# Swapping interface residues in a minibinder against exodeoxyribonuclease X

The starting design is a helical minibinder of 82 residues that lays its second helix across bacterial exodeoxyribonuclease X. All structures and binding outcomes here are computed predictions, not measurements.

Target sequence: MKPIIFDTETTGTDHQTDQIIEAAWLELPERPYQFAAMAPEDLPHYQERFKPSVPISLGAQAVHHIICQDLVGCRDSKEFALPTGPLLMIGHNVDFDWRMAGENPAIKRICTLALSRFLFPDKDSHTQSAMMYLIARRSGREAKARELLRNAHAALDDVRNCAIVLRFLLEVAMDAGHAADTWEEVHALSEKARIPTVMPYGKHKGTPINQVPSDYKAWLLRQSDVDPYLVQALRAR

Starting binder: MFETIEELEAANPLAAAFVERYLLRKAFQGQPYTEEDQELINLARDLVVEGKLSDEQYAEAKEIAEKDDSYEPLKRFLEERR

A model of the two together, with the target as the first chain:
């Protein structure tokens, strides 16, 4: 199974109607110890821009700063393809990029956003930028983090920053006594980290799931669009 | 250099686990991998082949490997059991 760190820039946030306009990935070595020893810029990479058939939304453009002129001569967004073969897809809020890339159920995912929330439940932000500053504060390198974040204009910059965050999260996981020595163990930890412990929305938002009324849980489980991780948490007693 | 980790895992996954943790800790400290690390892996493989370590001793090796600068204490632990 090939581990990749993956990131996209898009025309908007709706995976049914919006399109990829930039994609990047880093190819990770087979073992986490090999990854941990490599600088992000030394990891094999892919980056490509694509011409969409739909407009770039104002909200998306404000984030990525890509204009249509930048995409002249690019291949059509519909020609984007992930690497062939079994993939382990890694990213910050990775399900967004996974859905934009075709929502293939055979692709296993590691979510660094989920890992960050799990390992640092008391931090006020878990964005990739927030994690970069958390790392920097521990070593007195805030100026370097600021430089990297200010220069992050493309999907390739974002996957390289995600590699920095992933490396840190692996170290923290190990220090906390979690099994995270293989990519399979990291995947298992990520899956555990996605299971909510409190209601994420609705009438009982913020309530520990074991304190939510059983008839509300039963009602919610009858809905057809409940997040599979929430379903798992609601069924555990 | 570290191709023997796959062989070690196939022979005994507990031995591979402490070696991988040792290498992870070195990487987090920013320390380069050296010939000494390969010698340590070779020592671990010899102990596995000769059946010299119990499961409890593998767990103890992993606890040693979790610490900063664990080469000498880990090497000593393994050599004492050779």
């Amino acid at each position: 199974m090939k581990p990749i760190i993956f990131d996209t820039e898009t025309t908007g946030t709706d995976h049914q109607t919006d399109q990829i306009i930039e994609a990047a990935w880093l190819e990770l070595p087979e073992r986490p110890y090999q990854f941990a020893a490599m600088a992000p810029e030394d990891l094999p990479h892919y980056q490509e821009r694509f011409k969409p058939s739909v407009p770039i939304s104002l909200g998306a453009q404000a984030v990525h700063h890509i204009i249509c002129q930048d995409l002249v001569g690019c291949r059509d967004s519909k020609e984007f393809a992930l690497p062939t073969g079994p993939l382990l897809m890694i990213g910050h809020n990775v399900d967004f990029d996974w859905r934009m890339a075709g929502e293939n159920p055979a692709i296993k995912r590691i979510c660094t956003l989920a890992l960050s929330r799990f390992l640092f439940p008391d931090k006020d932000s878990h964005t990739q930028s927030a994690m970069m500053y958390l790392i920097a504060r521990r070593s007195g390198r805030e100026a370097k983090a600021r430089e990297l974040l200010r220069n992050a204009h493309a999907a390739l910059d974002d996957v390289r920053n995600c590699a920095i965050v992933l490396r840190f999260l692996l170290e923290v996981a190990m220090d906390a006594g979690h099994a995270a020595d293989t990519w399979e163990e990291v995947h298992a930890l990520s899956e555990k980290a996605r299971i909510p412990t409190v209601m994420p929305y609705g009438k009982h938002k913020g309530t520990p799931i074991n304190q939510v009324p059983s008839d509300y849980k039963a009602w919610l489980l009858r809905q057809s669009d409940v997040d599979p991780y929430l379903v798992q948490a609601l069924r555990a007693r | 250099m570290f191709e023997t980790i796959e062989e070690l895992e196939a022979a005994n996954p507990l031995a591979a686990a402490f070696v991988e943790r040792y290498l992870l800790r070195k990487a987090f400290q920013g320390q380069p991998y050296t010939e000494e690390d390969q010698e340590l892996i070779n020592l671990a493989r010899d102990l596995v082949v000769e059946g010299k370590l119990s499961d409890e001793q593998y767990a103890e090796a992993k606890e040693i490997a979790e610490k900063d600068d664990s080469y000498e204490p880990l090497k000593r632990f393994l050599e004492e059991r050779r």

The site joins two stretches of the target, E30 to A37 and R167 to E185. Binder helix 2 spans both, helix 1 sits beside target R31 and Y33, and helix 4 reaches toward target D181. Each variant is built on, and compared with, the best design so far, called the incumbent.

## Helices 1 and 4 and the flanks of the site

The first swap, F2D, replaces a helix 1 phenylalanine that rests against target Y33. The variant is predicted to bind far better and becomes the incumbent. The aspartate hydrogen-bonds to target Y33 and Q34, while binder I5 gains packing against target R31, and binder R21 against target D181. This spot seems to suit a polar side chain better than a greasy ring.

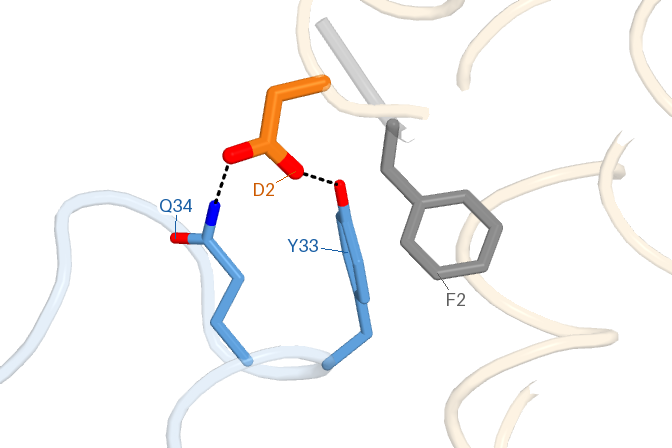
F2D beside target Y33 and Q34, with the old side chain gray, the new one orange and target residues blue. Only one of the repeated predictions is pictured each time, with dashes for its possible hydrogen bonds; the text counts only contacts that most of the models share.

Q57E changes a helix 4 glutamine that has no lasting contact with the target. Predicted binding is about the same, so the incumbent stays. The glutamate finds no partner either, which probably explains why the added charge matters so little.

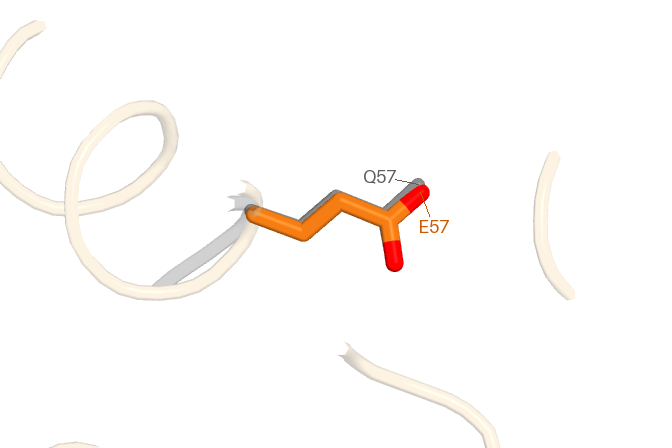
Q57E, with no target residue near enough to draw.

A17S/E66G alters a helix 2 alanine that grazes target D181 and a helix 4 glutamate that leans on target M174. This pair is predicted to bind better, and both swaps join F2D in the incumbent. The serine still only grazes D181, and the glycine hardly reaches M174. These contacts don't explain the gain, and neither swap can be credited separately.

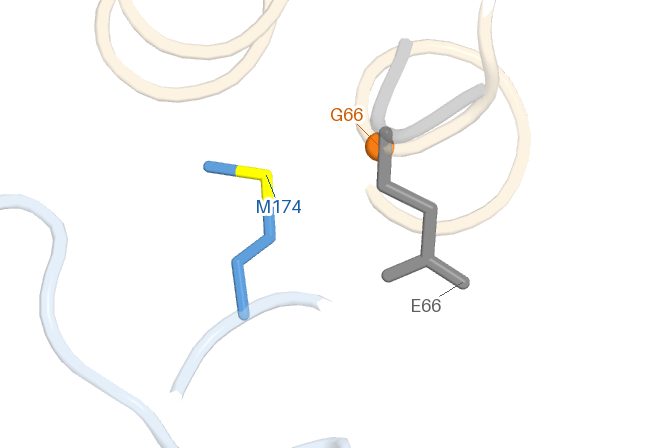
E66G next to target M174.

## Helix 2 and its neighbours

D2F/F28W exchanges the aspartate bonded to target Y33 and Q34 for the original phenylalanine, and enlarges a ring nestled among target A36, R167, L170, E171 and M174. The result is predicted to bind far worse. F2 returns to target Y33 and the tryptophan keeps the old ring's neighbours, but binder A27 loses its packing against target A37. Undoing F2D could account for the drop by itself, so the tryptophan's effect is unclear.

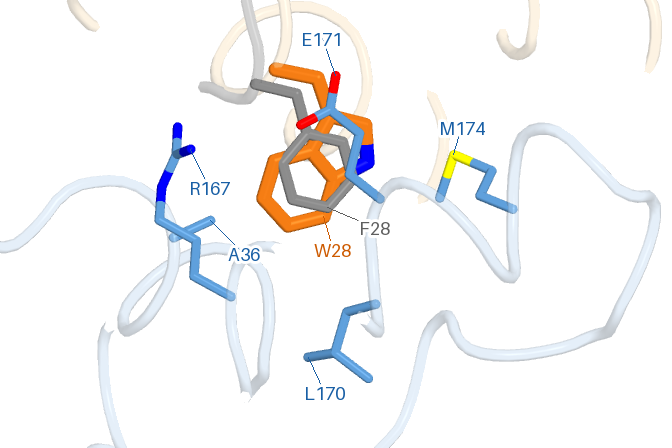
F28W among target A36, R167, L170, E171 and M174.

In K62S, the residue replaced is a helix 4 lysine that forms a salt bridge with target D181. The variant is predicted to bind about as well as the incumbent and is not carried forward. Serine makes no stable contact, so the bridge looks dispensable, perhaps because binder R21 also pairs with D181.

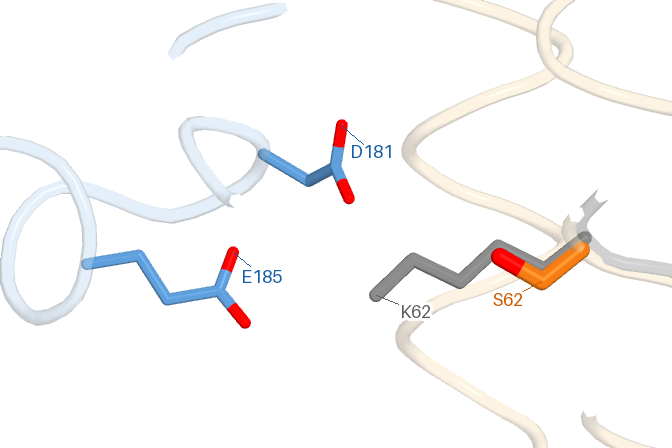
K62S near target D181 and E185.

L24F/A27I adds bulk at two helix 2 positions. In the incumbent, L24 lies against target P32, Y33 and M174, while A27 touches target A36 and A37 and makes a backbone hydrogen bond to target R167. Predicted binding is far worse. The binder cannot be placed reliably, leaving no new contacts to interpret. Crowding of a close fit is plausible, though either swap could be responsible.

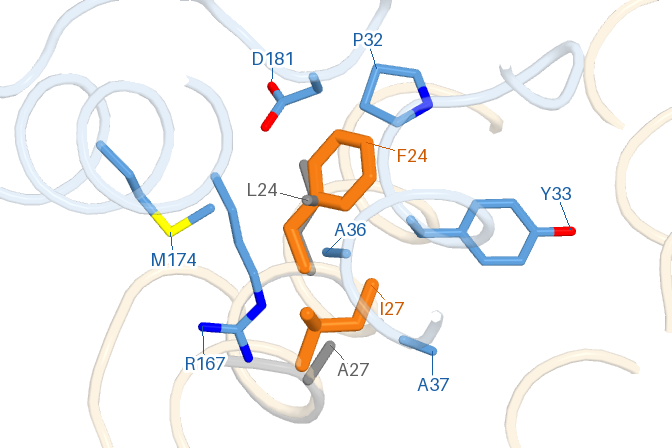
L24F/A27I laid onto the earlier design's pose, with target residues including P32, Y33, A36, A37 and M174.

S17D/E20S changes the serine that brushes target D181, along with a glutamate that pairs with target R31 and rests on target Y33. This variant is predicted to bind far worse. D17 sits near the like charge of target E185, S20 only skims target Y33 and D181, and binder R25 stops packing against target M174. Charge repulsion and the lost glutamate contacts may both contribute.

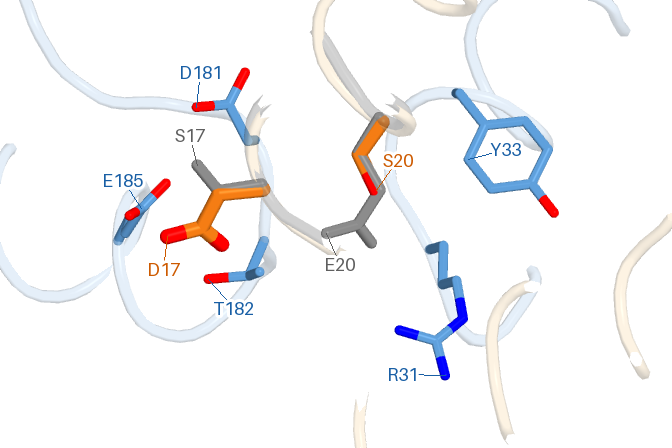
S17D/E20S with target R31, Y33, D181, T182 and E185.

R25N shortens an arginine that lies along target M174 and forms a salt bridge with target D175. With this swap alone, the design is predicted to bind far worse, and no dependable binding arrangement emerges. Arginine offers a long hydrocarbon stem for the methionine and a positive tip for the aspartate, and asparagine probably cannot stand in for either.

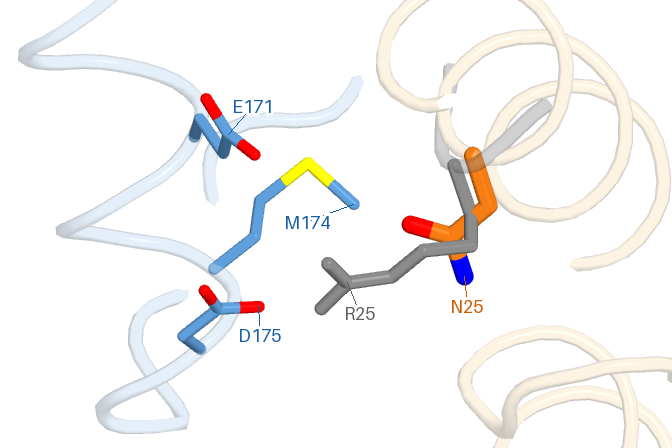
R25N with target E171, M174 and D175.

## Around target R31, Y33 and Q34

D2E/E20R lengthens the aspartate bonded to target Y33 and Q34, and reverses the charge of the glutamate that meets target R31 and Y33. The pair is predicted to bind worse. E2 keeps only the bond to Q34. R20 packs against target Y33, D181 and T182, forming a salt bridge with D181 and a hydrogen bond to its backbone.

Binder S17 also gains a hydrogen bond to D181, and binder R25 a bridge to target E171, but binder R21 loses both its packing and its bridge with D181. The new arginine may be displacing an existing partner, a reminder that added contacts need not improve an interface.

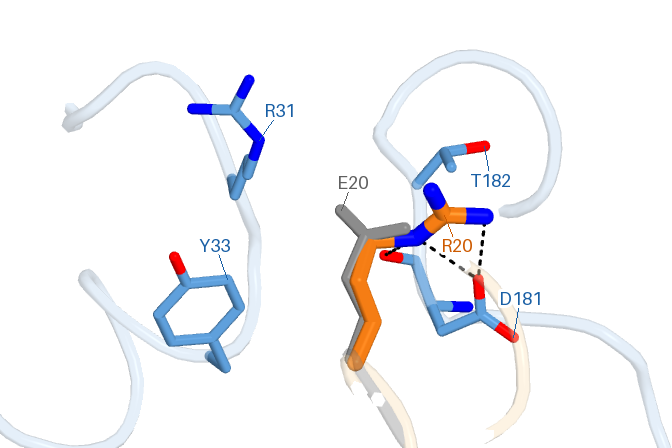
E20R among target R31, Y33, D181 and T182.

D2S puts a small neutral residue in place of the aspartate bonded to target Y33 and Q34. Predicted binding hardly changes, and the incumbent keeps D2. Serine makes only glancing contact with those residues, and binder E20 comes off target Y33. This suggests that F2D owed more to removing the phenylalanine than to aspartate's charge or hydrogen bonds.

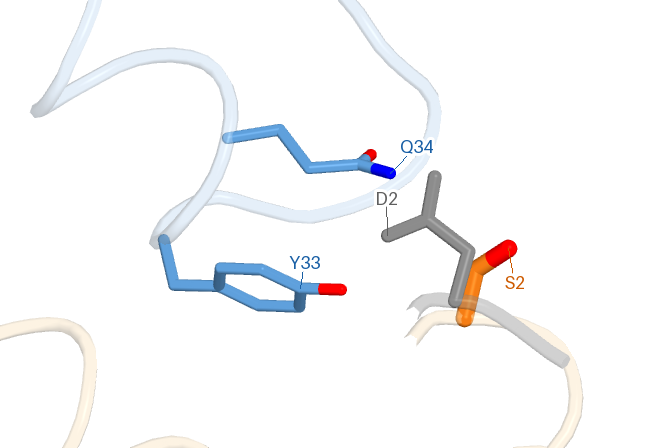
D2S beside target Y33 and Q34.

## The surface between target Y33 and M174

L24K puts a charge where leucine meets target P32, Y33 and M174. The variant is predicted to bind far worse and has no trustworthy position on the target. A likely reason is the cost of stripping water from a charged amine to fit it among largely nonpolar side chains.

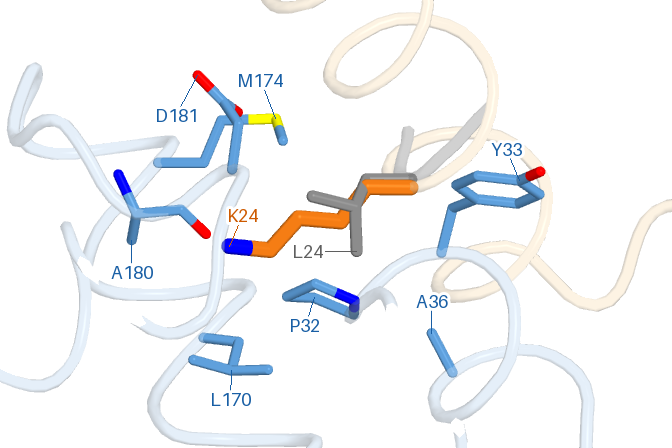
L24K laid onto the earlier design's pose, with target residues including P32, Y33, L170 and M174.

I5Y/R25K replaces the isoleucine against target R31 and Y33, and the arginine against target M174 and D175. Together the swaps give far worse predicted binding. Lysine preserves both the packing and the salt bridge. Tyrosine packs against R31 and hydrogen-bonds to it, but leaves target Y33, which also loses its bond to binder D2 and its packing and backbone bond with the binder's own Y33. The disturbance there may explain the drop, although a cost from lysine cannot be excluded.

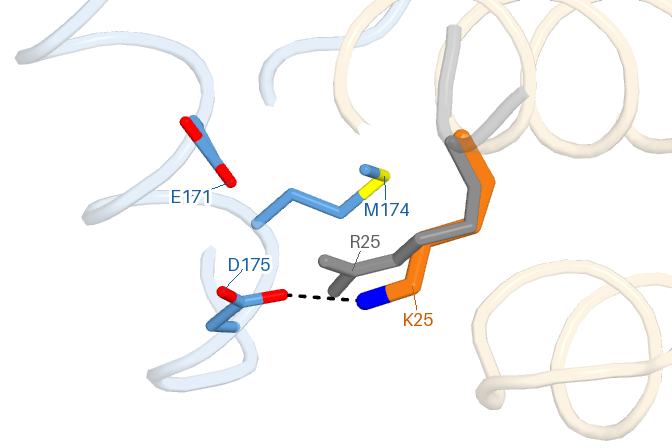
R25K with target E171, M174 and D175.

D2E now appears alone, extending the aspartate that bonds to target Y33 and Q34. It is predicted to bind much like the incumbent, which stays. Glutamate holds on to Q34 and approaches the like charge of target E30, while binder E20 loses its packing on target Y33. Position 2 again seems tolerant of polar residues, which points to E20R as the likely liability in D2E/E20R.

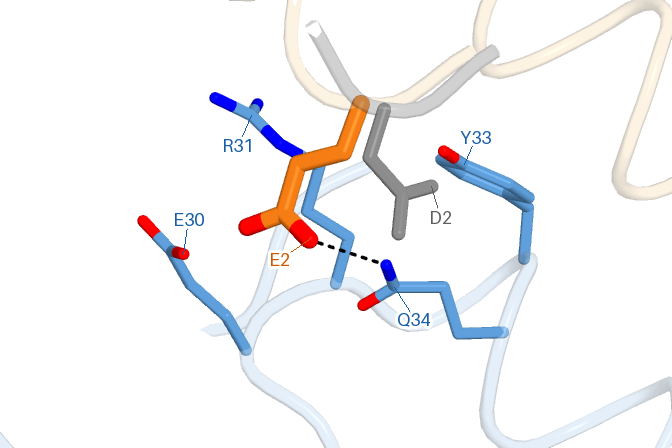
D2E near target E30, R31, Y33 and Q34.

L24Q/P73D changes the leucine against target P32, Y33 and M174, plus a helix 5 proline with no persistent target contact. This combination is predicted to bind worse. Glutamine keeps the leucine's neighbours and adds a hydrogen bond to the backbone of target A180, while D73 remains unengaged. A polar amide may suit this greasy patch poorly, in line with L24K, but the proline swap could also affect the binder's fold.

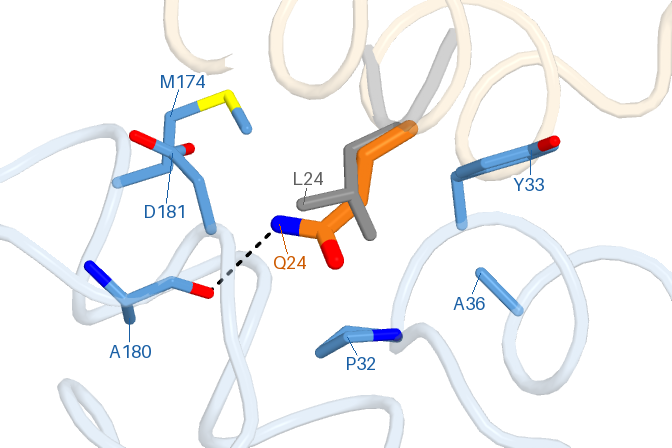
L24Q among target P32, Y33, A36, M174, A180 and D181.

## The charged side chains of helix 2

E20Q neutralizes the glutamate that pairs with target R31 and touches target Y33. Predicted binding is essentially level, so E20 remains. Glutamine hydrogen-bonds to R31 in place of the salt bridge. A polar group that reaches R31 appears sufficient, consistent with the serine and arginine variants, which both lack that contact.

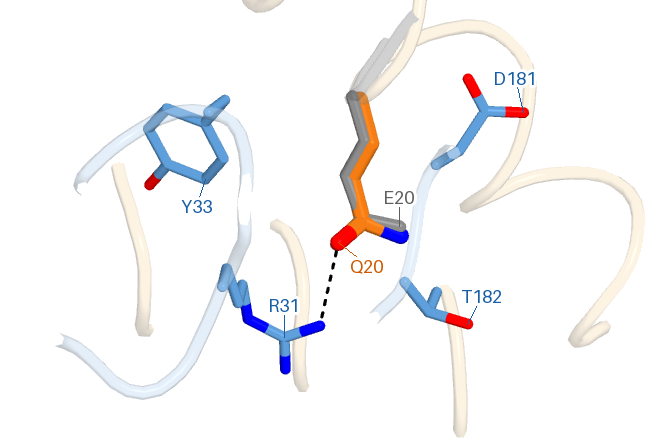
E20Q with target R31, Y33, D181 and T182.

R21S/F28R replaces an arginine that rests on target M174 and pairs with target D181, and the ring among target A36, R167, L170, E171 and M174. The design is predicted to bind far worse, with no reliable placement. Losing the salt bridge and putting a charge into the ring's site could each be costly, and this variant cannot separate them.

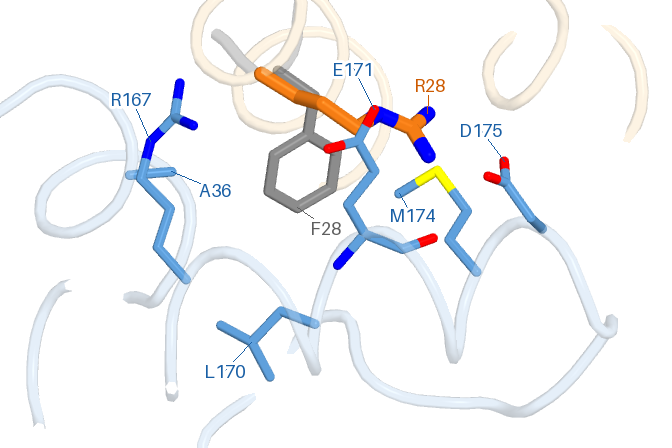
F28R laid onto the earlier design's pose, with target A36, R167, L170, E171, M174 and D175.

D2S/R25Y swaps the aspartate bonded to target Y33 and Q34, and the arginine spanning target M174 and D175. Binding is predicted to be far worse, and the binder's position becomes uncertain. Since D2S alone changes little, R25Y is the probable cause. Like asparagine, tyrosine lacks the flexible stem and positive charge that seem to suit this site.

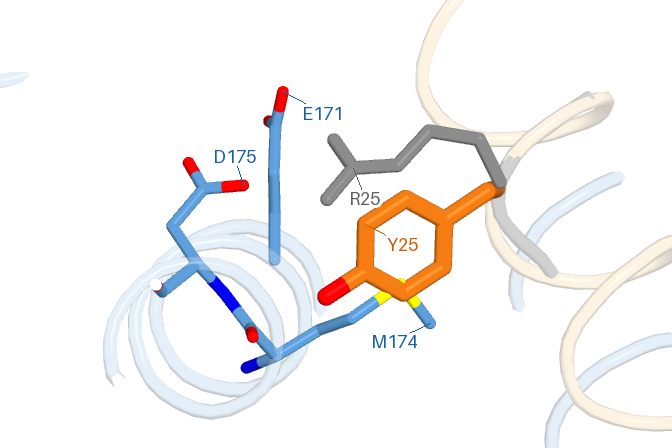
R25Y laid onto the earlier design's pose, with target E171, M174 and D175.

## The interface as a whole

The best design in the series is F2D/A17S/E66G, which is predicted to bind far better than the start and has a confidently modelled interface.

Final binder: MDETIEELEAANPLAASFVERYLLRKAFQGQPYTEEDQELINLARDLVVEGKLSDEQYAEAKEIAGKDDSYEPLKRFLEERR

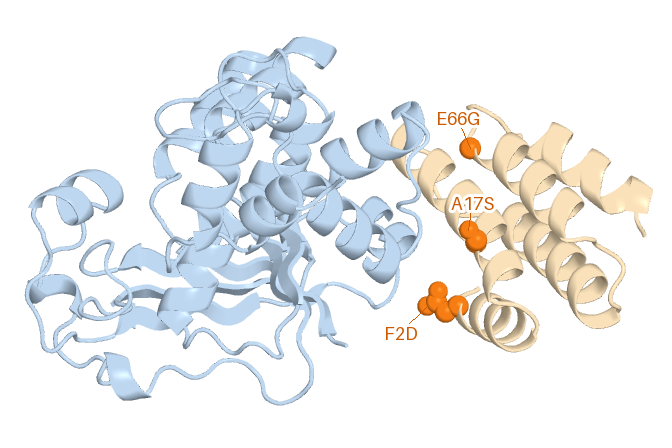
The final complex, with the target pale blue, the binder pale orange and side chains that differ from the start as orange spheres.

The predictions favor a nonpolar centre on helix 2: L24 against target P32, Y33 and M174, a small A27 against target A36 and A37, and F28 beside target L170 and M174. They also favor long, positive side chains alongside it, with R25 reaching target D175 and R21 reaching target D181. The evidence is firmest for L24 and R25, since the others change only in paired swaps.

Toward the edges, the models prefer a polar residue at binder position 2, where aspartate, serine and glutamate perform alike, and glutamate or glutamine at position 20 to meet target R31. Binder S17 and G66 are favored as a pair, while the swaps at 57 and 62 make little difference.

The predictions argue against phenylalanine at binder position 2, lysine at 24, asparagine or tyrosine at 25, and probably arginine at 20. More tentatively, they discourage extra bulk at 24 and 27 together, glutamine at 24, tyrosine at 5, a charge at 28, and an acidic residue at 17 near target E185.